Edits to an antibody Fv directed at an ATP synthase epsilon chain

The starting design is an antibody Fv that sits mainly against helices of the ATP synthase epsilon chain from an unclassified Hyphomicrobiales bacterium. Nothing here is measured in an assay; all structures and effects on binding are computed.

Target: MATFQFELVSPDQLLYSAEVESVVVPGTEGEFTVLPNHAAVVTSLRNGGVILVNGAESSKEFAVFGGIAEVTNSSLTILAERTTPLKDVTTEVLDKDILTAQTYLEAARNEDEKRVLSEKIAQLEEFRHVVASRHAS

Starting design: VH: EVQLVQSGAEVKKPGSSVKVSCKASGYFAFMYSIHWVRQAPGQGLEWIGEIDLEKGVTKYNQKFKDRATLTVDKSTSTAYMELSSLRSEDTAVYYCARSFAGFSGIGFDVWGQGTLVTVSS VL: DIQMTQSPSSVSASVGDRVTITCKASQSISDYLAWYQQKPGKSPKLLIYKASKLASGVPSRFSDSGSGTDFTLTISSLQPEDFATYFCQQTYDDLATFGGGTKVEIK

Predicted complex (target, then binder):
């Protein structure tokens, strides 16, 4: 199967580099799949998305919070603000973070704090759902 | 389990400066602020300031604003407190502690282990 | 700035005693008050937030009463592990302000 060069980079390091068959990219406008000879595009990444990398021998999944994907006809570079292998994120950890955020919401001092905390809790709950569905499969 | 791990003890001379680090563990550490609180031997707790781990926005106790500098390395979720023009009265244990970023209505639910800074002539 | 005045500075007590510690704010802070326990050589530990809510894992012998400017931490029956220093903190604004502390010692 045809391949292209994929690199996943954080501010400090190169996290992944290989010739791969496809990458599913969690763009802010929607998830899309990069294959060899994909049209050039630059897009931002959503918070709490999953990068699915399909290589010839294996697949890997990475959690991502923000960044940019740059696609050419022969390569994909993802500049992630925050990323980690998805296996390192558990629903148990997310549940503790959600419970903590809910405690802060109960002690919110004004409506602006309530709104911001509710939005953050919704983001955490959405990502928990994604993590749970991915670990179950 | 979020943990705050601080750098080790320091011995400094008057007039110098010290930089203490505080690494926040946990995947969502960036959603929190780090506060710096010091405690001189046998004394109470004194708040120095706050830095938001995501945005790097700072707030300072007016007492320290001319000598304290709070910074963050976002990629490692590590906060730094630098205190300059050290005097013997700056001898204290320096703690980092967290709150949700910009929201302190419950106080500080997680504290670092503390860093002893000794200033001696 | 909101100032927090804590009293007494120390108290001598025996296991089983009821211990009370007071904290006064220089202006109303509603119920935005936290209490911390600190054992020698250790970091502070959050006991109570929002004047009445127990932090996770804190025994029910700890309680707070009050609102506005006057708050009281009560330990209903002192245990050996409760000998420590206790601090109040206003959580009403973004400028964290602590009380001076109360040392609870063995009589």
């Amino acid at each position: 199967m045809a391949t292209f060069q994929f690199e996943l980079v954080s501010p400090d390091q190169l996290l992944y580099s290989a010739e791969v068959e496809s990458v599913v990219v969690p763009g802010t406008e929607g998830e899309f799949t990069v294959l060899p000879n994909h049209a050039a595009v630059v897009t931002s990444l959503r918070n709490g998305g999953v990068i699915l990398v399909n290589g010839a021998e294996s697949s890997k999944e990475f959690a991502v919070f923000g960044g940019i994907a740059e696609v050419t006809n022969s390569s994909l570079t993802i500049l992630a603000e925050r990323t980690t292998p998805l296996k390192d994120v558990t629903t148990e950890v997310l549940d503790k973070d959600i419970l903590t955020a809910q405690t802060y919401l109960e002690a919110a001092r004004n409506e602006d704090e309530k709104r911001v905390l509710s939005e953050k809790i919704a983001q955490l709950e959405e990502f928990r759902h994604v993590v749970a569905s991915r670990h179950a499969s | 389990e979020v943990q705050l791990v601080q750098s080790g003890a320091e011995v400094k001379k008057p007039g110098s400066s010290v930089k203490v680090s505080c690494k926040a563990s946990g995947y969502f550490a960036f959603m929190y602020s780090i506060h710096w609180v010091r405690q001189a031997p046998g004394q109470g707790l004194e708040w120095i300031g706050e830095i938001d781990l995501e945005k790097g926005v700072t707030k300072y106790n007016q007492k320290f604003k001319d000598r304290a500098t709070l910074t963050v390395d976002k990629s490692t979720s590590t906060a730094y407190m630098e205190l300059s023009s050290l005097r013997s009265e700056d001898t204290a244990v320096y703690y980092c502690a967290r709150s949700f970023a910009g929201f302190s209505g419950i106080g500080f639910d997680v504290w670092g282990q503390g860093t002893l800074v000794t200033v001696s002539s | 700035d909101i100032q927090m005045t804590q009293s007494p500075s120390s108290v001598s007590a025996s296991v089983g005693d009821r211990v009370t510690i007071t904290c006064k704010a220089s202006q109303s802070i509603s119920d935005y008050l936290a209490w911390y326990q600190q054992k020698p050589g250790k970091s502070p530990k959050l006991l109570i937030y929002k004047a009445s809510k127990l932090a996770s894992g804190v025994p029910s012998r700890f309680s707070d009463s009050g609102s506005g400017t006057d708050f009281t931490l009560t330990i209903s029956s002192l245990q050996p592990e409760d000998f420590a220093t206790y601090f109040c903190q206003q959580t009403y604004d973004d400028l964290a302000t602590f009380g001076g502390g109360t040392k609870v010692e063995i009589k």

Binder residues are marked HC (heavy chain) or LC (light chain), and unmarked residues belong to the target. Numbering runs sequentially along each chain and follows no antibody scheme.

In CDR-H1, HC F28 lies against F65, L94, L124 and F127, HC F30 against F65 and R82, and HC M31 against K120 and L124. In CDR-H3, HC F100, HC F103 and HC I106 cover a helical surface around Y104 and L117. The light chain gathers around R109, which forms a salt bridge with LC D94. Each candidate is built on the best design so far, called the parent, and compared with it.

The predicted affinity conferred by LC D93→S about equals that of the parent. The CDR-L3 aspartate hydrogen-bonds to R109 through its backbone, whereas serine only grazes that residue. New contacts from HC F103 and HC I106 to A107 may offset the loss. The edit is not kept.

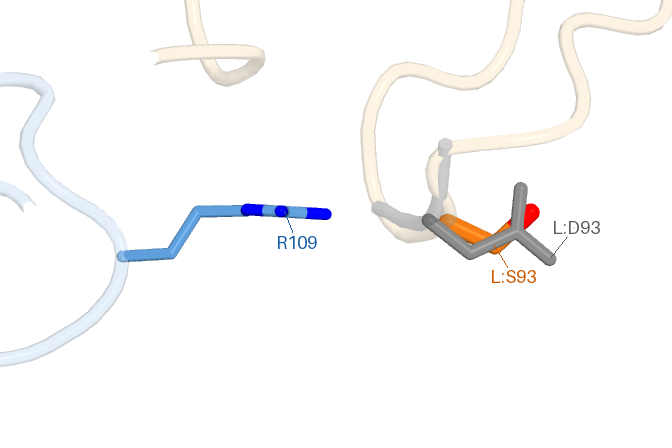
LC D93→S beside R109, with the old binder laid onto the new pose, the old side chain gray, the new one orange and the target blue. Throughout, dashed lines are the polar contacts of just the one model drawn; the description keeps to bonds found in a majority of the models.

For HC F30→L with HC G105→H, the predicted binding outcome is a gain. In CDR-H3, where glycine only brushes A107, histidine hydrogen-bonds to the Y104 backbone and rests against Y104, A107, A108 and R109. The leucine gives up the ring's contacts with F65 and R82, while nearby HC F28 gains a backbone hydrogen bond to D97. Histidine plausibly fills unused space, but neither edit is tested alone. Both are carried forward.

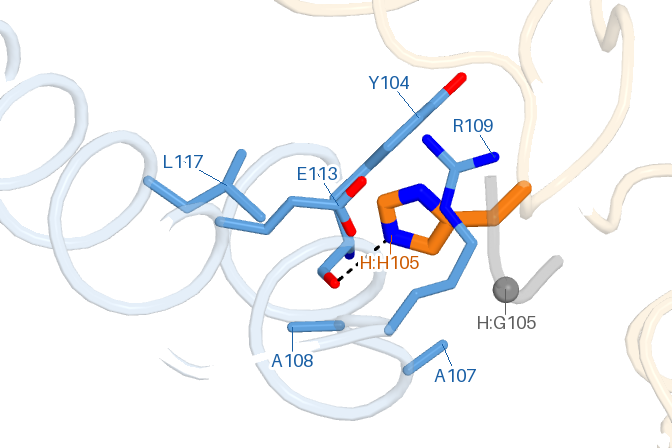
HC G105→H with Y104, A107, A108 and R109.

The pair HC F103→L and HC H105→F moves predicted affinity down. Leucine keeps V116 and L117 but no longer reaches Y104 or E113. The new phenylalanine, which has no side-chain donor, loses the hydrogen bond to the Y104 backbone. The pose shifts, HC F28 loses its bond to D97, and the parent stands.

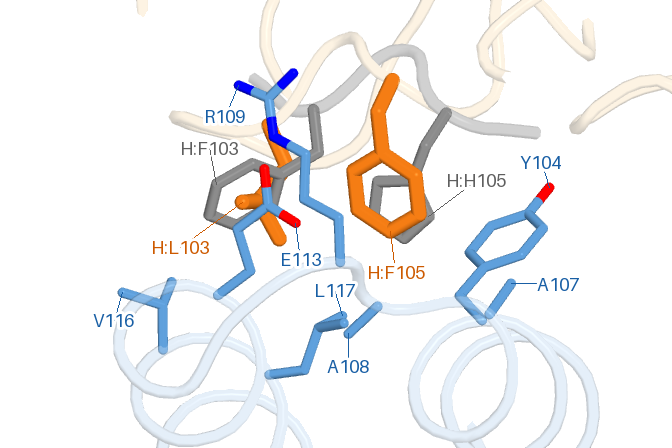
HC H105→F and HC F103→L with Y104, A107, E113, V116 and L117.

With HC H105→R and LC Y32→L introduced, computed affinity falls sharply. Arginine forms a salt bridge with E113, but it loses the Y104 backbone bond and puts positive charge close to R109. In CDR-L1, leucine still touches R109 but cannot replace the tyrosine's hydrogen bonds to the A107 and A108 backbone. Lost bonds and repulsion may both contribute, and neither edit is kept.

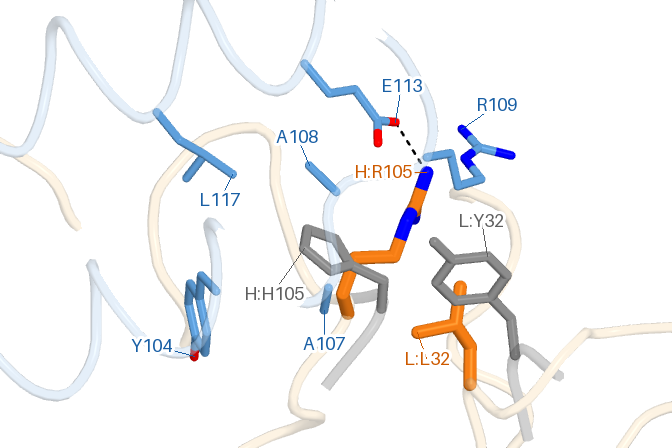
HC H105→R and LC Y32→L with Y104, A107, A108, R109 and E113.

The candidate carrying HC F28→I and HC F100→M has far lower predicted affinity than the parent. The HC F28 ring lies among T84, L94, L124 and F127, whereas the shorter, branched isoleucine merely skims V93 and D97. Methionine stays against A101 and Y104 and adds T100, but loses L117, K120 and L124. Thinner packing at two largely hydrophobic patches is the likely cost, and the pair is dropped.

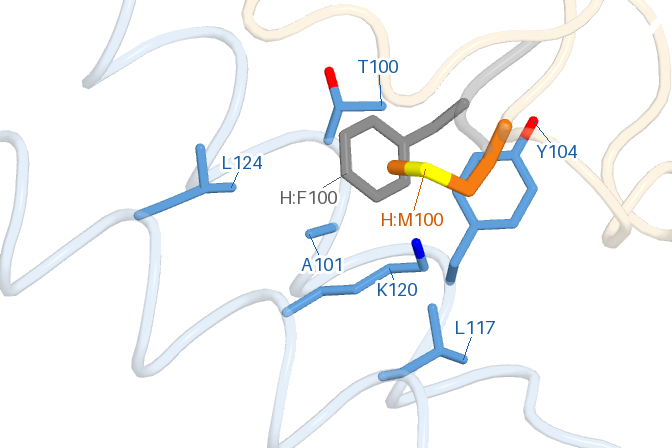
HC F100→M with T100, A101, Y104, L117, K120 and L124.

If we introduce HC E54→K and HC F100→W, the prediction is much looser binding. The charge reversal in CDR-H2 trades a salt bridge with K120 for one with E81. Tryptophan keeps most of the phenylalanine's contacts, exchanging L124 for T100, but the pose shifts and HC F28 loses its bond to D97. Either the added bulk or the reversed charge could drive that movement. The parent is retained.

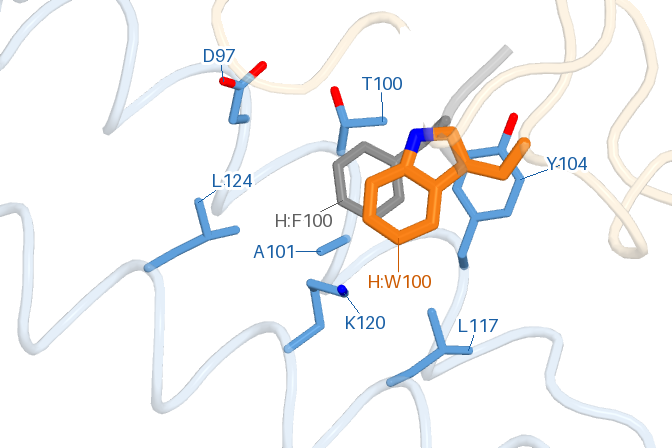
HC F100→W with T100, A101, Y104, L117, K120 and L124.

The predicted affinity conferred by HC F100→D with HC A101→Q trails the parent's by a wide margin. In the parent, HC F100 contacts A101, Y104, L117, K120 and L124, and HC A101 touches K120. The candidate cannot be placed reliably on the target, so its contacts are unknown, although a carboxylate would probably suit this mostly nonpolar site poorly. Both edits are discarded.

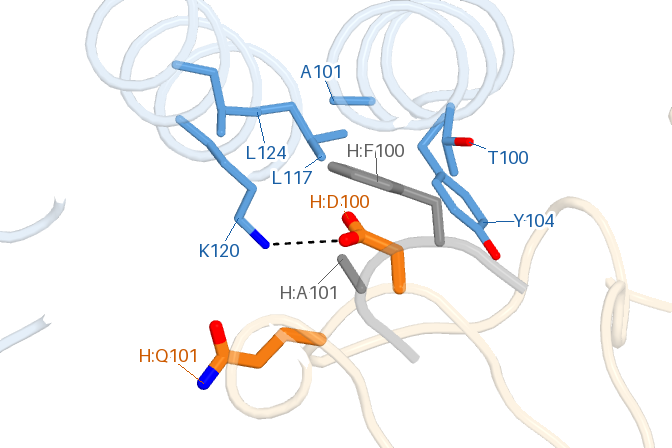
HC F100→D and HC A101→Q with the target's A101, Y104, L117 and K120.

For HC G56→Y, the modelled outcome relative to the parent is a gain in binding. Local contacts do not explain it, since in CDR-H2 the glycine scarcely reaches D12 and the tyrosine scarcely reaches T83. Elsewhere, HC F28 picks up A63, F65 and V89 while leaving L124, HC M31 leaves Q123, and HC A101 leaves K120. The benefit may come indirectly from how the loops settle. This candidate becomes the parent.

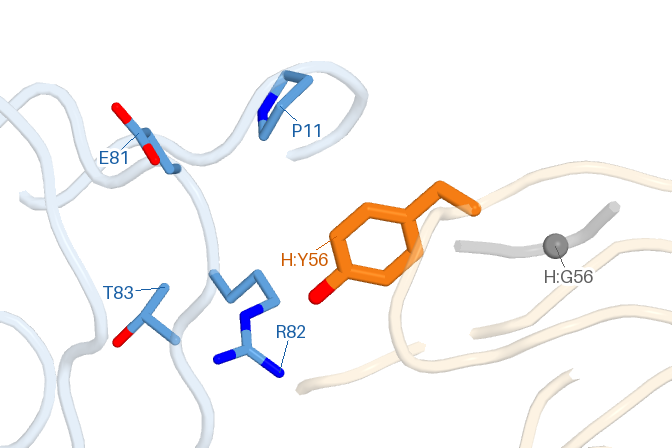
HC G56→Y with P11, E81, R82 and T83.

The edit HC L30→D sends predicted affinity steeply down. In the current parent, this CDR-H1 leucine nestles against F65, R82 and T84. Aspartate replaces that packing with a salt bridge to R82, while HC F28 loses A63 and its D97 bond and HC M31 loses K120. The charge pair apparently cannot repay the lost nonpolar contact, and leucine stays.

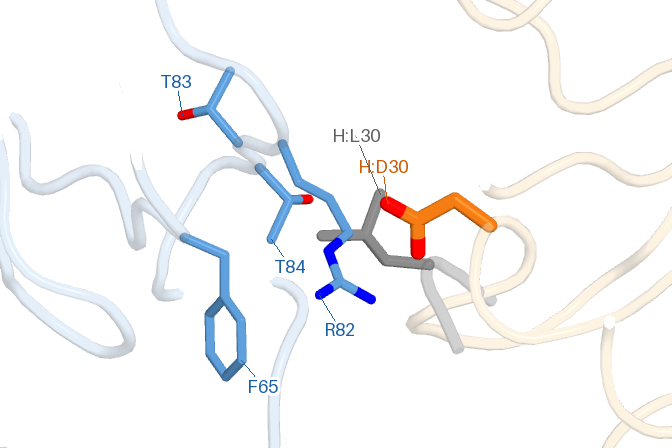
HC L30→D with F65, R82, T83 and T84.

With HC Y56→D and HC F103→Y in place, modelled affinity falls. Aspartate brings negative charge close to D12, and the framework residue HC K74 loses its salt bridge to D12 along with its contacts to S10 and Q13. The new tyrosine preserves the phenylalanine's contacts except K120. Disruption around D12 is a plausible cause, though the edits are not separated. Neither is adopted.

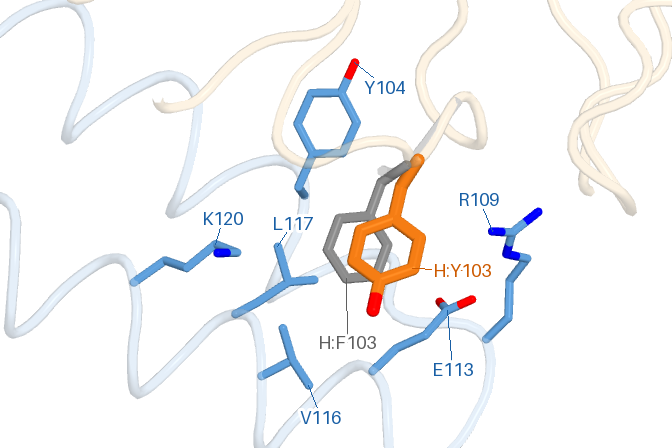
HC F103→Y with Y104, E113, V116, L117 and K120.

The candidate with HC F103→I and LC K50→L shows much lower computed affinity than the parent. Isoleucine holds E113, V116 and L117 but loses Y104 and K120, while in CDR-L2 leucine touches A107 as the lysine does. The binder shifts, and HC F28 comes away from A63, F65 and T84. The ring's reach may help set the pose, although the lost charge could also matter. The parent is unchanged.

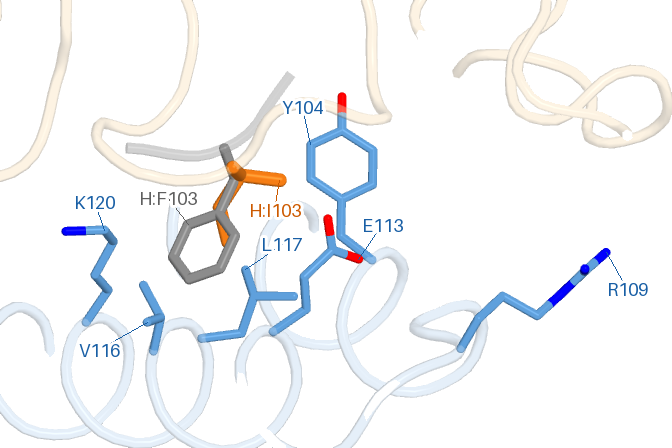
HC F103→I with Y104, E113, V116, L117 and K120.

If we introduce HC S99→A and HC F100→T, far looser binding is predicted. Serine and alanine alike make only glancing contact with Y104. Threonine adds a hydrogen bond to Y104 but gives up A101, L117 and K120, and the pose shifts, taking HC L30 off F65 and T84. A small polar group seems a poor substitute for the ring, and the edits are set aside.

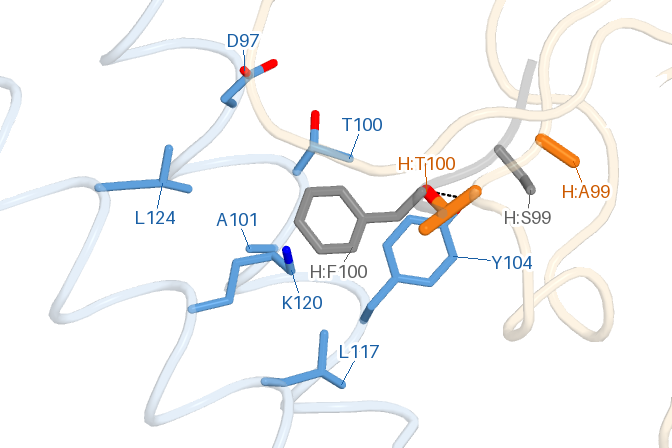
HC F100→T and HC S99→A with A101, Y104, L117 and K120.

The expected affinity conferred by HC Y32→F with HC H105→V falls far short of the parent's. Without its hydroxyl, the CDR-H1 ring loses its hydrogen bond to D97 and its close contact with D97 and T100. Valine still meets Y104, A107 and R109 but loses A108 and the Y104 backbone bond. Each edit removes a polar anchor, which may explain the result, and neither is kept.

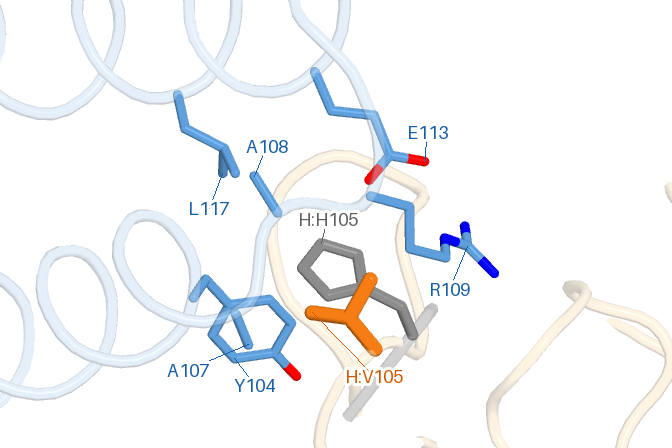
HC H105→V with Y104, A107, A108 and R109.

For HC F103→L with HC I106→L, the predicted binding outcome is a large loss. HC L103 keeps only V116 and L117, giving up Y104, E113 and K120, and HC L106 keeps Y104 but loses T103. In the shifted pose HC R98 gains a salt bridge with D97, but HC F28 leaves A63, V89 and L94. The lost packing appears to outweigh the new charge pair, and the parent stands.

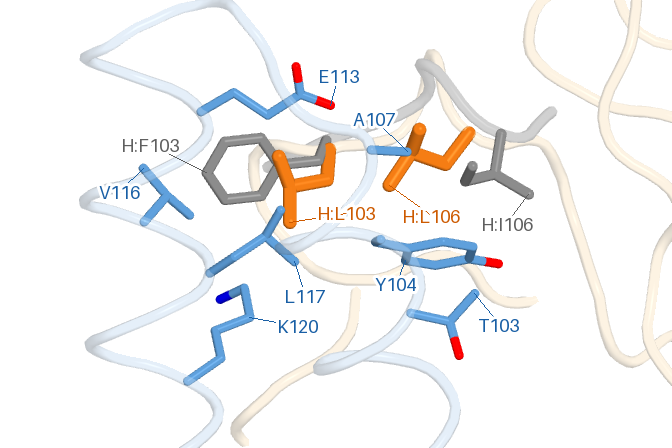
HC F103→L and HC I106→L with T103, Y104, E113, V116, L117 and K120.

The best design overall carries HC F30→L, HC G56→Y and HC G105→H. It is predicted to bind far better than the starting design, and its interface is modelled with confidence.

Final design: VH: EVQLVQSGAEVKKPGSSVKVSCKASGYFALMYSIHWVRQAPGQGLEWIGEIDLEKYVTKYNQKFKDRATLTVDKSTSTAYMELSSLRSEDTAVYYCARSFAGFSHIGFDVWGQGTLVTVSS VL: DIQMTQSPSSVSASVGDRVTITCKASQSISDYLAWYQQKPGKSPKLLIYKASKLASGVPSRFSDSGSGTDFTLTISSLQPEDFATYFCQQTYDDLATFGGGTKVEIK

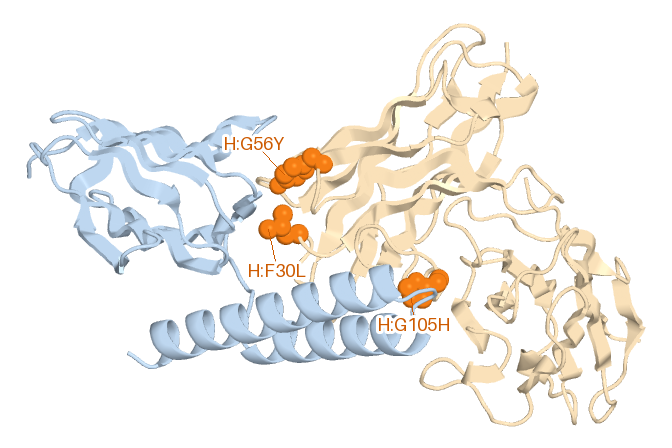
The whole final complex, with the target pale blue, the binder pale orange and the side chains that differ from the start as orange spheres.

Against this target, the predictions favor phenylalanine at three positions: HC F28 on the patch around F65, L94 and F127, and HC F100 and HC F103 across Y104 and L117. Every candidate replacing one of them fares worse, even with another aromatic residue, although each also carries a second edit. Leucine is favored over aspartate at HC position 30, and tyrosine over glycine at HC position 56, the latter for unclear reasons.

Around this hydrophobic core, the predictions favor side chains that can both pack and donate a hydrogen bond, again on the evidence of paired edits. These are HC H105 at the Y104 backbone, HC Y32 at D97, and LC Y32 at the A107 and A108 backbone. Complementary charges complete the modelled interface, with HC E54 at R82 and K120, HC K74 at D12, and LC D94 at R109. The predictions argue against placing like charges beside D12 or R109, removing those hydrogen-bond donors, or trading broad nonpolar contact for a lone salt bridge or hydrogen bond.